Target, a 4-oxalocrotonate tautomerase-like domain-containing protein from Eubacteriales: MATIIGVTALPLTKEQQQLCAGVAKGVCDAFHLDINVSSMMLLPSLPPECHGPSVTDQITYFIYTAPNKPDEQKRELVKNVHDATVAVTGDRGKGKVIVIIKEHADNNVGVDGVLRLDAKKS

Starting antibody Fv: VH: QVQLVQSGAEVKKPGSSVKVSCKASGGSIRDYSVSWVRQAPGQGLEWMGWISPGWVLTNYAQKFQGRVIITADESSNTAYMELNSLKSEDTAVYYCAKTAVYSDWSSNSPDVRVLDIWGQGTMVTVSS VL: DIVLTQTPLSLPVSLGDQASISCRSSQSLTYSDGTSFLHWYLQKPGQSPKLLIYKASERFSGVPDRFSGSGSGTDFTLKISRVEAEDLGVYFCSQDIHSKPPTFGAGTKLELK

Predicted structure:
Amino acid sequence: MATIIGVTALPLTKEQQQLCAGVAKGVCDAFHLDINVSSMMLLPSLPPECHGPSVTDQITYFIYTAPNKPDEQKRELVKNVHDATVAVTGDRGKGKVIVIIKEHADNNVGVDGVLRLDAKKS
Amino acid sequence: QVQLVQSGAEVKKPGSSVKVSCKASGGSIRDYSVSWVRQAPGQGLEWMGWISPGWVLTNYAQKFQGRVIITADESSNTAYMELNSLKSEDTAVYYCAKTAVYSDWSSNSPDVRVLDIWGQGTMVTVSS
Amino acid sequence: DIVLTQTPLSLPVSLGDQASISCRSSQSLTYSDGTSFLHWYLQKPGQSPKLLIYKASERFSGVPDRFSGSGSGTDFTLKISRVEAEDLGVYFCSQDIHSKPPTFGAGTKLELK
Repeated sequence: MATIIGVTALPLTKEQQQLCAGVAKGVCDAFHLDINVSSMMLLPSLPPECHGPSVTDQITYFIYTAPNKPDEQKRELVKNVHDATVAVTGDRGKGKVIVIIKEHADNNVGVDGVLRLDAKKS
Repeated sequence: QVQLVQSGAEVKKPGSSVKVSCKASGGSIRDYSVSWVRQAPGQGLEWMGWISPGWVLTNYAQKFQGRVIITADESSNTAYMELNSLKSEDTAVYYCAKTAVYSDWSSNSPDVRVLDIWGQGTMVTVSS
Repeated sequence: DIVLTQTPLSLPVSLGDQASISCRSSQSLTYSDGTSFLHWYLQKPGQSPKLLIYKASERFSGVPDRFSGSGSGTDFTLKISRVEAEDLGVYFCSQDIHSKPPTFGAGTKLELK
């Protein structure tokens, strides 16, 4: 599974669904995951009072996933997420597209009050 | 619990189009992918494409690219498959099928996809 | 596209016989962690296909334990320990590896002698 959080100050109005679908598809294609069991959350665009000036033209994605992803898949993910973002934002997104991949072991994930390490015993 | 019910049999002339419906019950089609698979008389199964309605995403088999259009209407909980420019070799039973996904959270293993629930099938006959 | 070759294409049996159906893939369907992306469906006469076995060896809900699947890599087998009348029909293997287009074998018709 993958959990994807996107944060930006770019003024996205009608493009949010296309961006979410494109980024989620890009991540799932790279890691060979099904899009319907992955989480994609795009936060509403940050107003000026909620960010510093250095991120005005930036989009940042935090991508949480299971450990041991091959570097080749990570390279594909980074490319896919960039391409999906630019396909929506065009020149507006030429500032920076930042992708941060965080791998988490089962002892660092809880679901419905149970650590994943403990749920796999069943 | 999920059930898929398809529209009735159709007889079509070469060069025309057909649109087959697949109504889901027992859950929202927003939550899973729907595949379309066809079977010519006495033949095997051929995957045509799928739709993920919740993501508004489609994927078509290369053989059908440009002739098939797969859509969904979330308000009626119905998926559709339209096949254009029909030929006699398109005579087949057309199935819709729900995808079930099996994921492994502890490894980099790809997700496993199977077709766990199938519609009853729709016979499409193409003849002059 | 990944080609699946089933043998035999027709399998005549008597009720109570053991039956064995082979599926061979044009490339490995087994991931490095041992997971196999090979599944089995049964299509009874006049019915739509139904899932029997997934991941080579896991029985789908409600499938009797006389059905067992085995194999890895490119070679897979479905066995029926004692054939019953309700088991007659066409068996298809199928693959879904690495988001490639899914493909099916040509089918094996299990029929009475």

The site runs from the target helix bearing Ala21 and Lys25 through the His32–Val37 segment, with further contacts around Asn68 and Arg116. The antibody engages it mainly through heavy-chain loops CDR-H2 and CDR-H3. Numbering is sequential along each chain. All structures and outcomes here are model predictions, not experimental results. The baseline is the best design so far, initially the starting Fv.

## Design 1

Heavy-chain S52G is predicted to make the antibody far worse at holding the target. Ser52, in CDR-H2, hydrogen-bonds to target Asn36, and the glycine variant has no reliable pose. Removing the side chain may cost both a polar contact and loop rigidity.

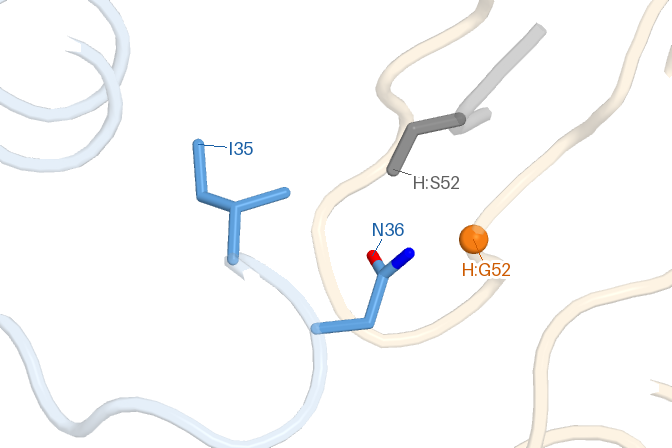
Heavy-chain S52G near target Ile35 and Asn36, with the old side chain gray, the new one orange and the target blue. Dashes in these pictures mark polar contacts in a single prediction; the description keeps to bonds found in a majority of the models.

## Design 2

In the heavy-chain N108A variant, the modelled interaction is essentially preserved. Asn108, in CDR-H3, hydrogen-bonds to the backbone of target Asn68 and lies against Asn68, Lys69 and Pro70. Alanine retains only the Lys69 contact, suggesting that the others contribute little here.

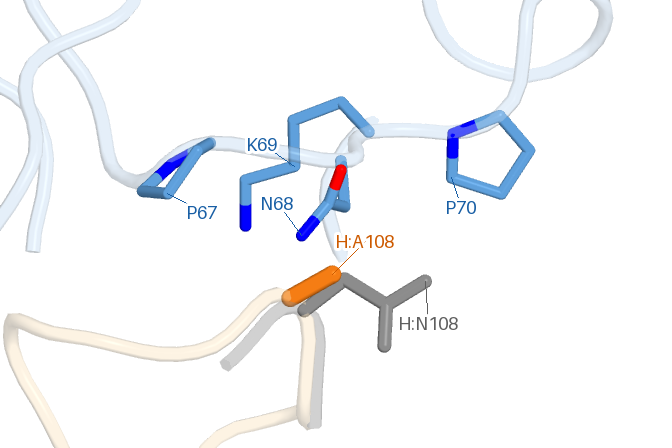
Heavy-chain N108A beside target Asn68, Lys69 and Pro70.

## Design 3

For heavy-chain L57D, the computed verdict is a large loss. Leu57, in CDR-H2, rests on Ala21 and Lys25 of the target helix, whereas the aspartate variant cannot be placed confidently. Despite the lysine's charge, this patch appears to favor nonpolar packing.

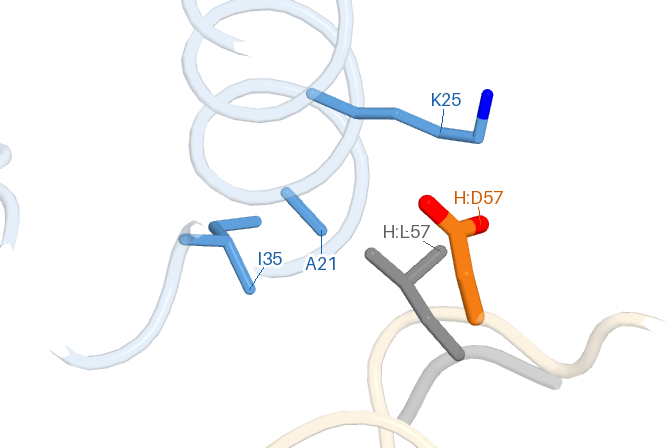
Heavy-chain L57D, overlaid on the earlier pose, with target Ala21, Lys25 and Ile35.

## Design 4

With heavy-chain S52L, W55Y, V101I and D111Y, the predicted grip is much looser, and no dependable pose emerges. All four original residues touch the target. Trp55 covers target Cys20, Ala21, Ala24, Ile35 and Met40 and hydrogen-bonds to Asn36 and the Ile35 backbone. Tyrosine may fill that patch less well, but no single substitution can be blamed.

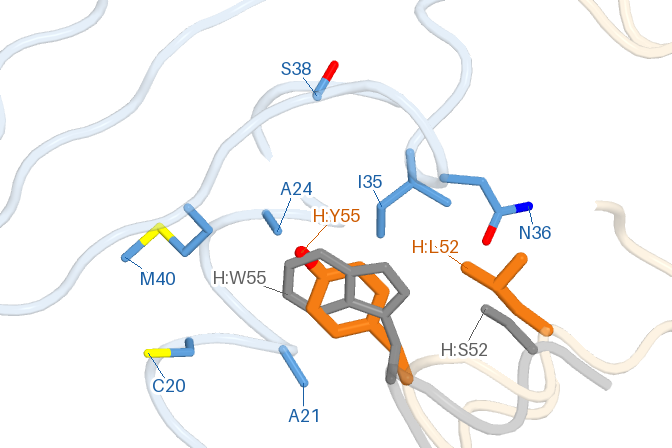
Heavy-chain W55Y and S52L near target Ala21, Ala24, Ile35, Asn36 and Met40.

## Design 5

Heavy-chain S103R, S106H and D111K with light-chain S99T give far weaker computed binding and no trustworthy pose. Originally, heavy-chain Ser103 grazes target Val37, Ser106 hydrogen-bonds to target Lys120, and Asp111 lies along target His32–Asp34. Light-chain Ser99 makes no steady contact. The larger side chains may crowd CDR-H3, though their effects cannot be separated.

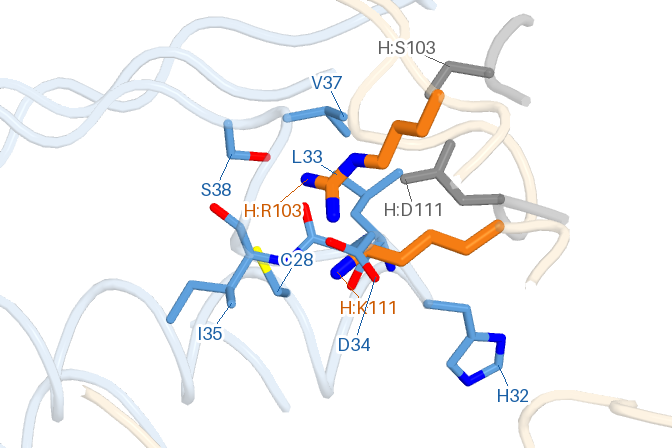
Heavy-chain D111K and S103R, overlaid on the earlier pose, with target His32, Leu33, Asp34 and Val37.

## Design 6

According to the prediction, heavy-chain V101A makes the antibody much worse at holding the target. Val101, in CDR-H3, packs against target Asp34 and Val37, and with alanine the pose becomes uncertain. The missing methyl groups probably leave a gap in a close-fitting contact.

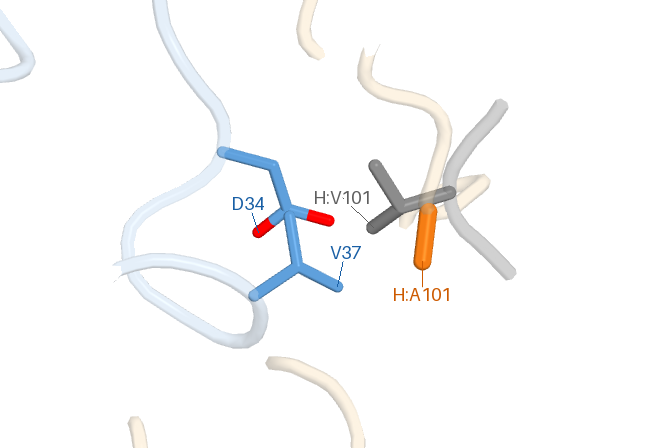
Heavy-chain V101A beside target Asp34 and Val37.

## Design 7

With heavy-chain W105F and S109E and light-chain T30S and H98P, the modelled interaction is roughly unchanged. Heavy-chain Phe105 meets target Met1 and Arg116 as tryptophan does, suggesting that either ring serves. Light-chain Pro98 keeps the packing on target His32. The other two positions lack steady contacts before and after, and heavy-chain Ser106 loses its bond to target Lys120. The starting Fv remains the baseline.

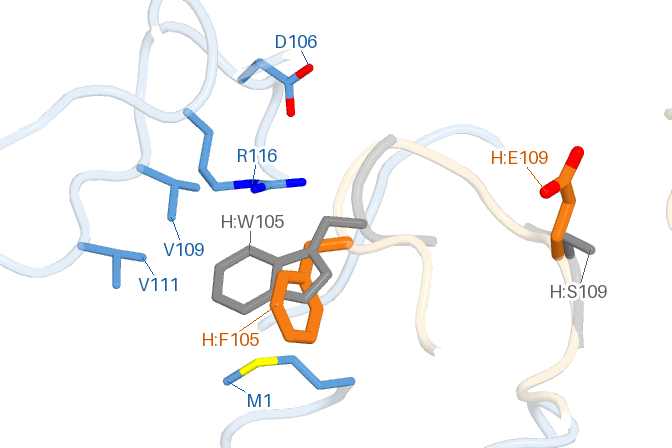
Heavy-chain W105F and S109E, with target Met1, Asp106 and Arg116.

## Design 8

The computed verdict on heavy-chain D111T is a large loss. Asp111, in CDR-H3, pairs backbone to backbone with target His32, contacts Leu33 and Asp34, and hydrogen-bonds to the Asp34 backbone. The threonine variant has no reliable pose, perhaps because branching so near the main chain disturbs this close pairing.

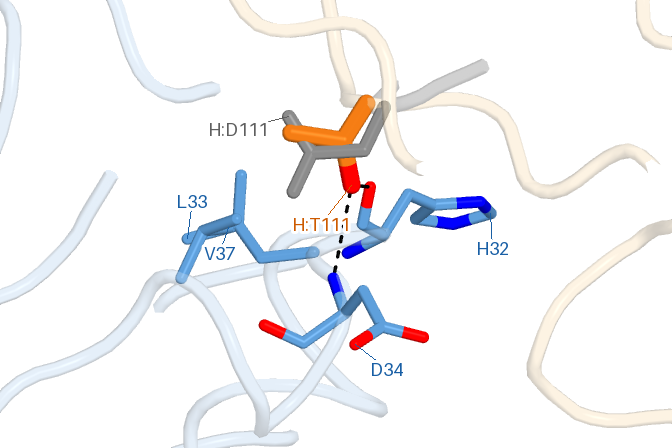
Heavy-chain D111T along target His32, Leu33 and Asp34.

## Design 9

The heavy-chain S107D variant's predicted grip is tighter than before. Ser107, in CDR-H3, only brushes target Ala66, Pro67 and Lys69, while aspartate hydrogen-bonds to target Asn68. Neighboring heavy-chain Asn108 gains a bond to target Lys69. These links apparently outweigh the loss of two heavy-chain contacts, Ser106 with target Lys120 and Pro110 with target His32. This design becomes the baseline.

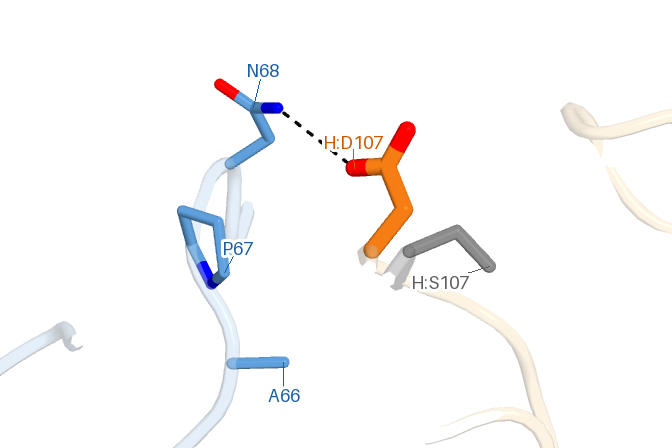
Heavy-chain S107D beside target Ala66, Pro67 and Asn68.

## Design 10

Heavy-chain S52Y gives tighter computed binding. In place of serine's bond to target Asn36, tyrosine hydrogen-bonds to Asp34 and spreads across Asp34, Ile35 and Asn36. Heavy-chain Ser33 loses its bond to target Asn36, and Trp55 its bond to the target Ile35 backbone. The ring probably compensates by adding surface while still offering a hydroxyl, which glycine and leucine lack. S52Y joins the baseline.

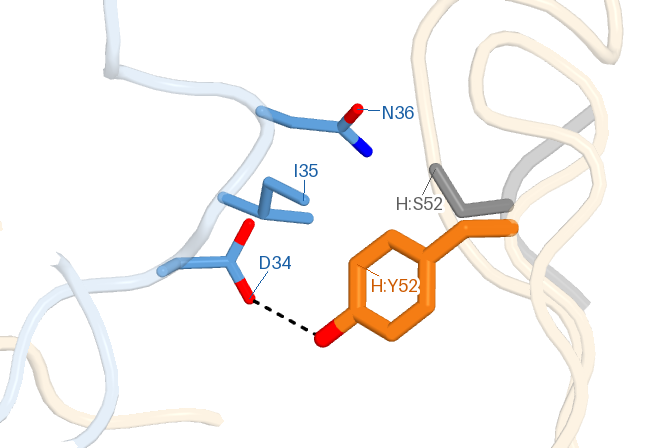
Heavy-chain S52Y against target Asp34, Ile35 and Asn36.

## Design 11

Heavy-chain S109E, now alone, is predicted to make the antibody worse at holding the target. Serine and glutamate both merely skim target Leu33, but heavy-chain Trp105 loses contact with target Met1. The local contacts do not explain the decline, and the neutral result of design 7 suggests that context matters.

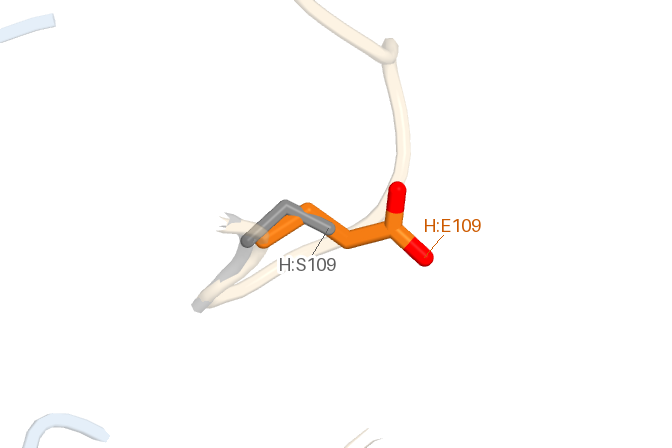
Heavy-chain S109E, with no target residue close enough to be drawn.

## Design 12

With heavy-chain D104E and D111S and light-chain S36K and H98P, the modelled interaction is strengthened. Heavy-chain Ser111 keeps all of aspartate's contacts with target His32–Asp34, so a negative charge appears unnecessary there. Heavy-chain position 104 and light-chain position 36 make no steady contact in either form.

In the baseline, light-chain His98 hydrogen-bonds to the target His32 backbone and touches His32 and Leu33. Proline retains only the His32 packing, while light-chain Tyr31 gains a hydrogen bond to that histidine. The improvement cannot be assigned to one substitution, and all four enter the baseline.

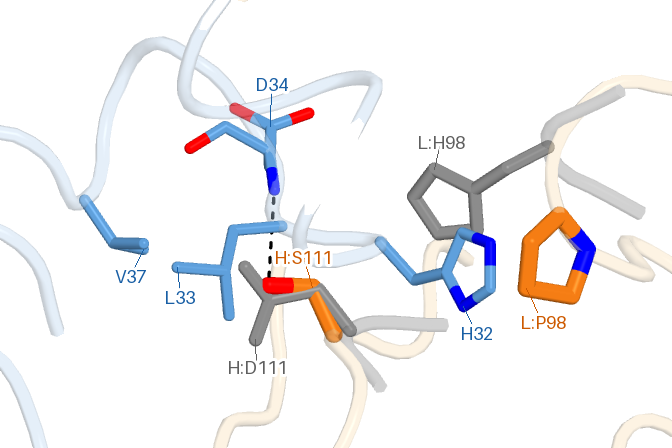
Heavy-chain D111S and light-chain H98P around target His32, Leu33 and Asp34.

## Design 13

For light-chain Y31V, the computed verdict is a loss. Tyr31, in CDR-L1, packs against target His32 and hydrogen-bonds to it and to Gln73. Valine, shorter and without a hydroxyl, holds neither. Heavy-chain Asp107 also loses its bond to target Asn68, and new contacts from heavy-chain Ser106, Asn108 and Pro110 apparently fail to compensate.

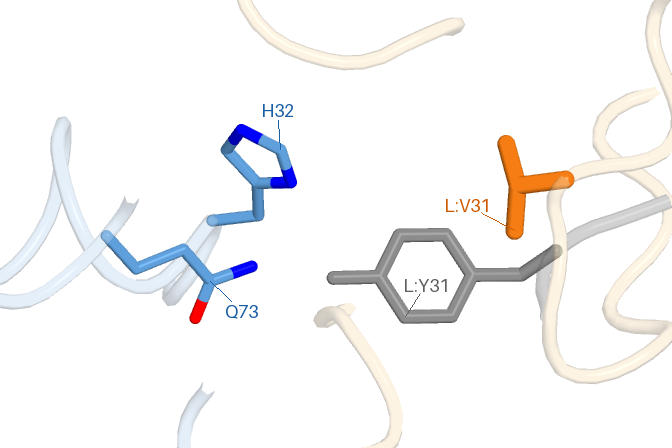
Light-chain Y31V near target His32 and Gln73.

## Design 14

The heavy-chain N108E variant's predicted grip is looser than before. Asn108 hydrogen-bonds to target Lys69 and rests on Lys69 and Pro70. Glutamate instead contacts target Ala66 and approaches target Asp106, a like charge. Heavy-chain Asp107 trades its bond to target Asn68 for contacts with Met1 and Leu33, and heavy-chain Val56 picks up target Gln17. Since alanine is tolerated in design 2, repulsion is a likelier cause than loss of the amide.

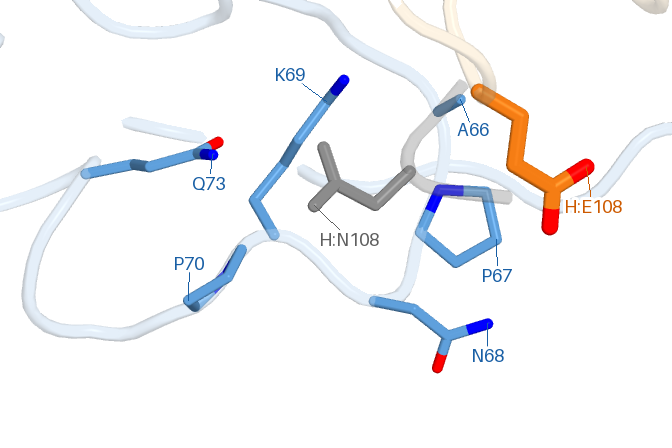
Heavy-chain N108E near target Ala66, Asn68, Lys69 and Pro70.

## The best design

Design 12 is best overall, with a confidently modelled interface and far stronger predicted binding than the start. It carries heavy-chain S52Y, D104E, S107D and D111S and light-chain S36K and H98P.

Final sequence: VH: QVQLVQSGAEVKKPGSSVKVSCKASGGSIRDYSVSWVRQAPGQGLEWMGWIYPGWVLTNYAQKFQGRVIITADESSNTAYMELNSLKSEDTAVYYCAKTAVYSEWSDNSPSVRVLDIWGQGTMVTVSS VL: DIVLTQTPLSLPVSLGDQASISCRSSQSLTYSDGTKFLHWYLQKPGQSPKLLIYKASERFSGVPDRFSGSGSGTDFTLKISRVEAEDLGVYFCSQDIPSKPPTFGAGTKLELK

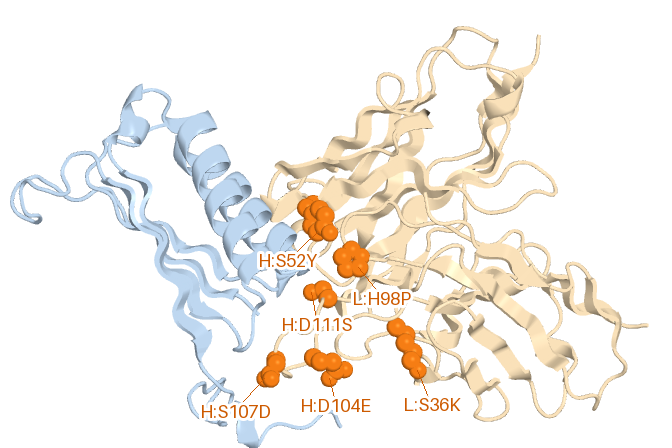
The final complex, with the target pale blue, the antibody pale orange and the substituted side chains as orange spheres.

## What the target favors

The predictions favor close coverage of target His32–Val37. On the heavy chain, this means tyrosine at 52 for packing and hydrogen bonding, valine at 101, small unbranched serine or aspartate at 111, and Arg113, never varied, for its salt bridge to target Asp34. Light-chain Tyr31 supplies a ring and hydroxyl for target His32 and Gln73.

The adjoining target helix appears to prefer hydrophobic partners, here heavy-chain Trp55 and Leu57. Further out, the predictions favor aspartate at heavy-chain 107 for target Asn68 and a neutral residue at 108, while an aromatic ring at 105 covers target Met1 and Arg116.

On the heavy chain, they disfavor glycine at 52, aspartate at 57, alanine at 101, threonine at 111, and glutamate at 108 or, in isolation, at 109. On the light chain, they disfavor shortening Tyr31 to valine.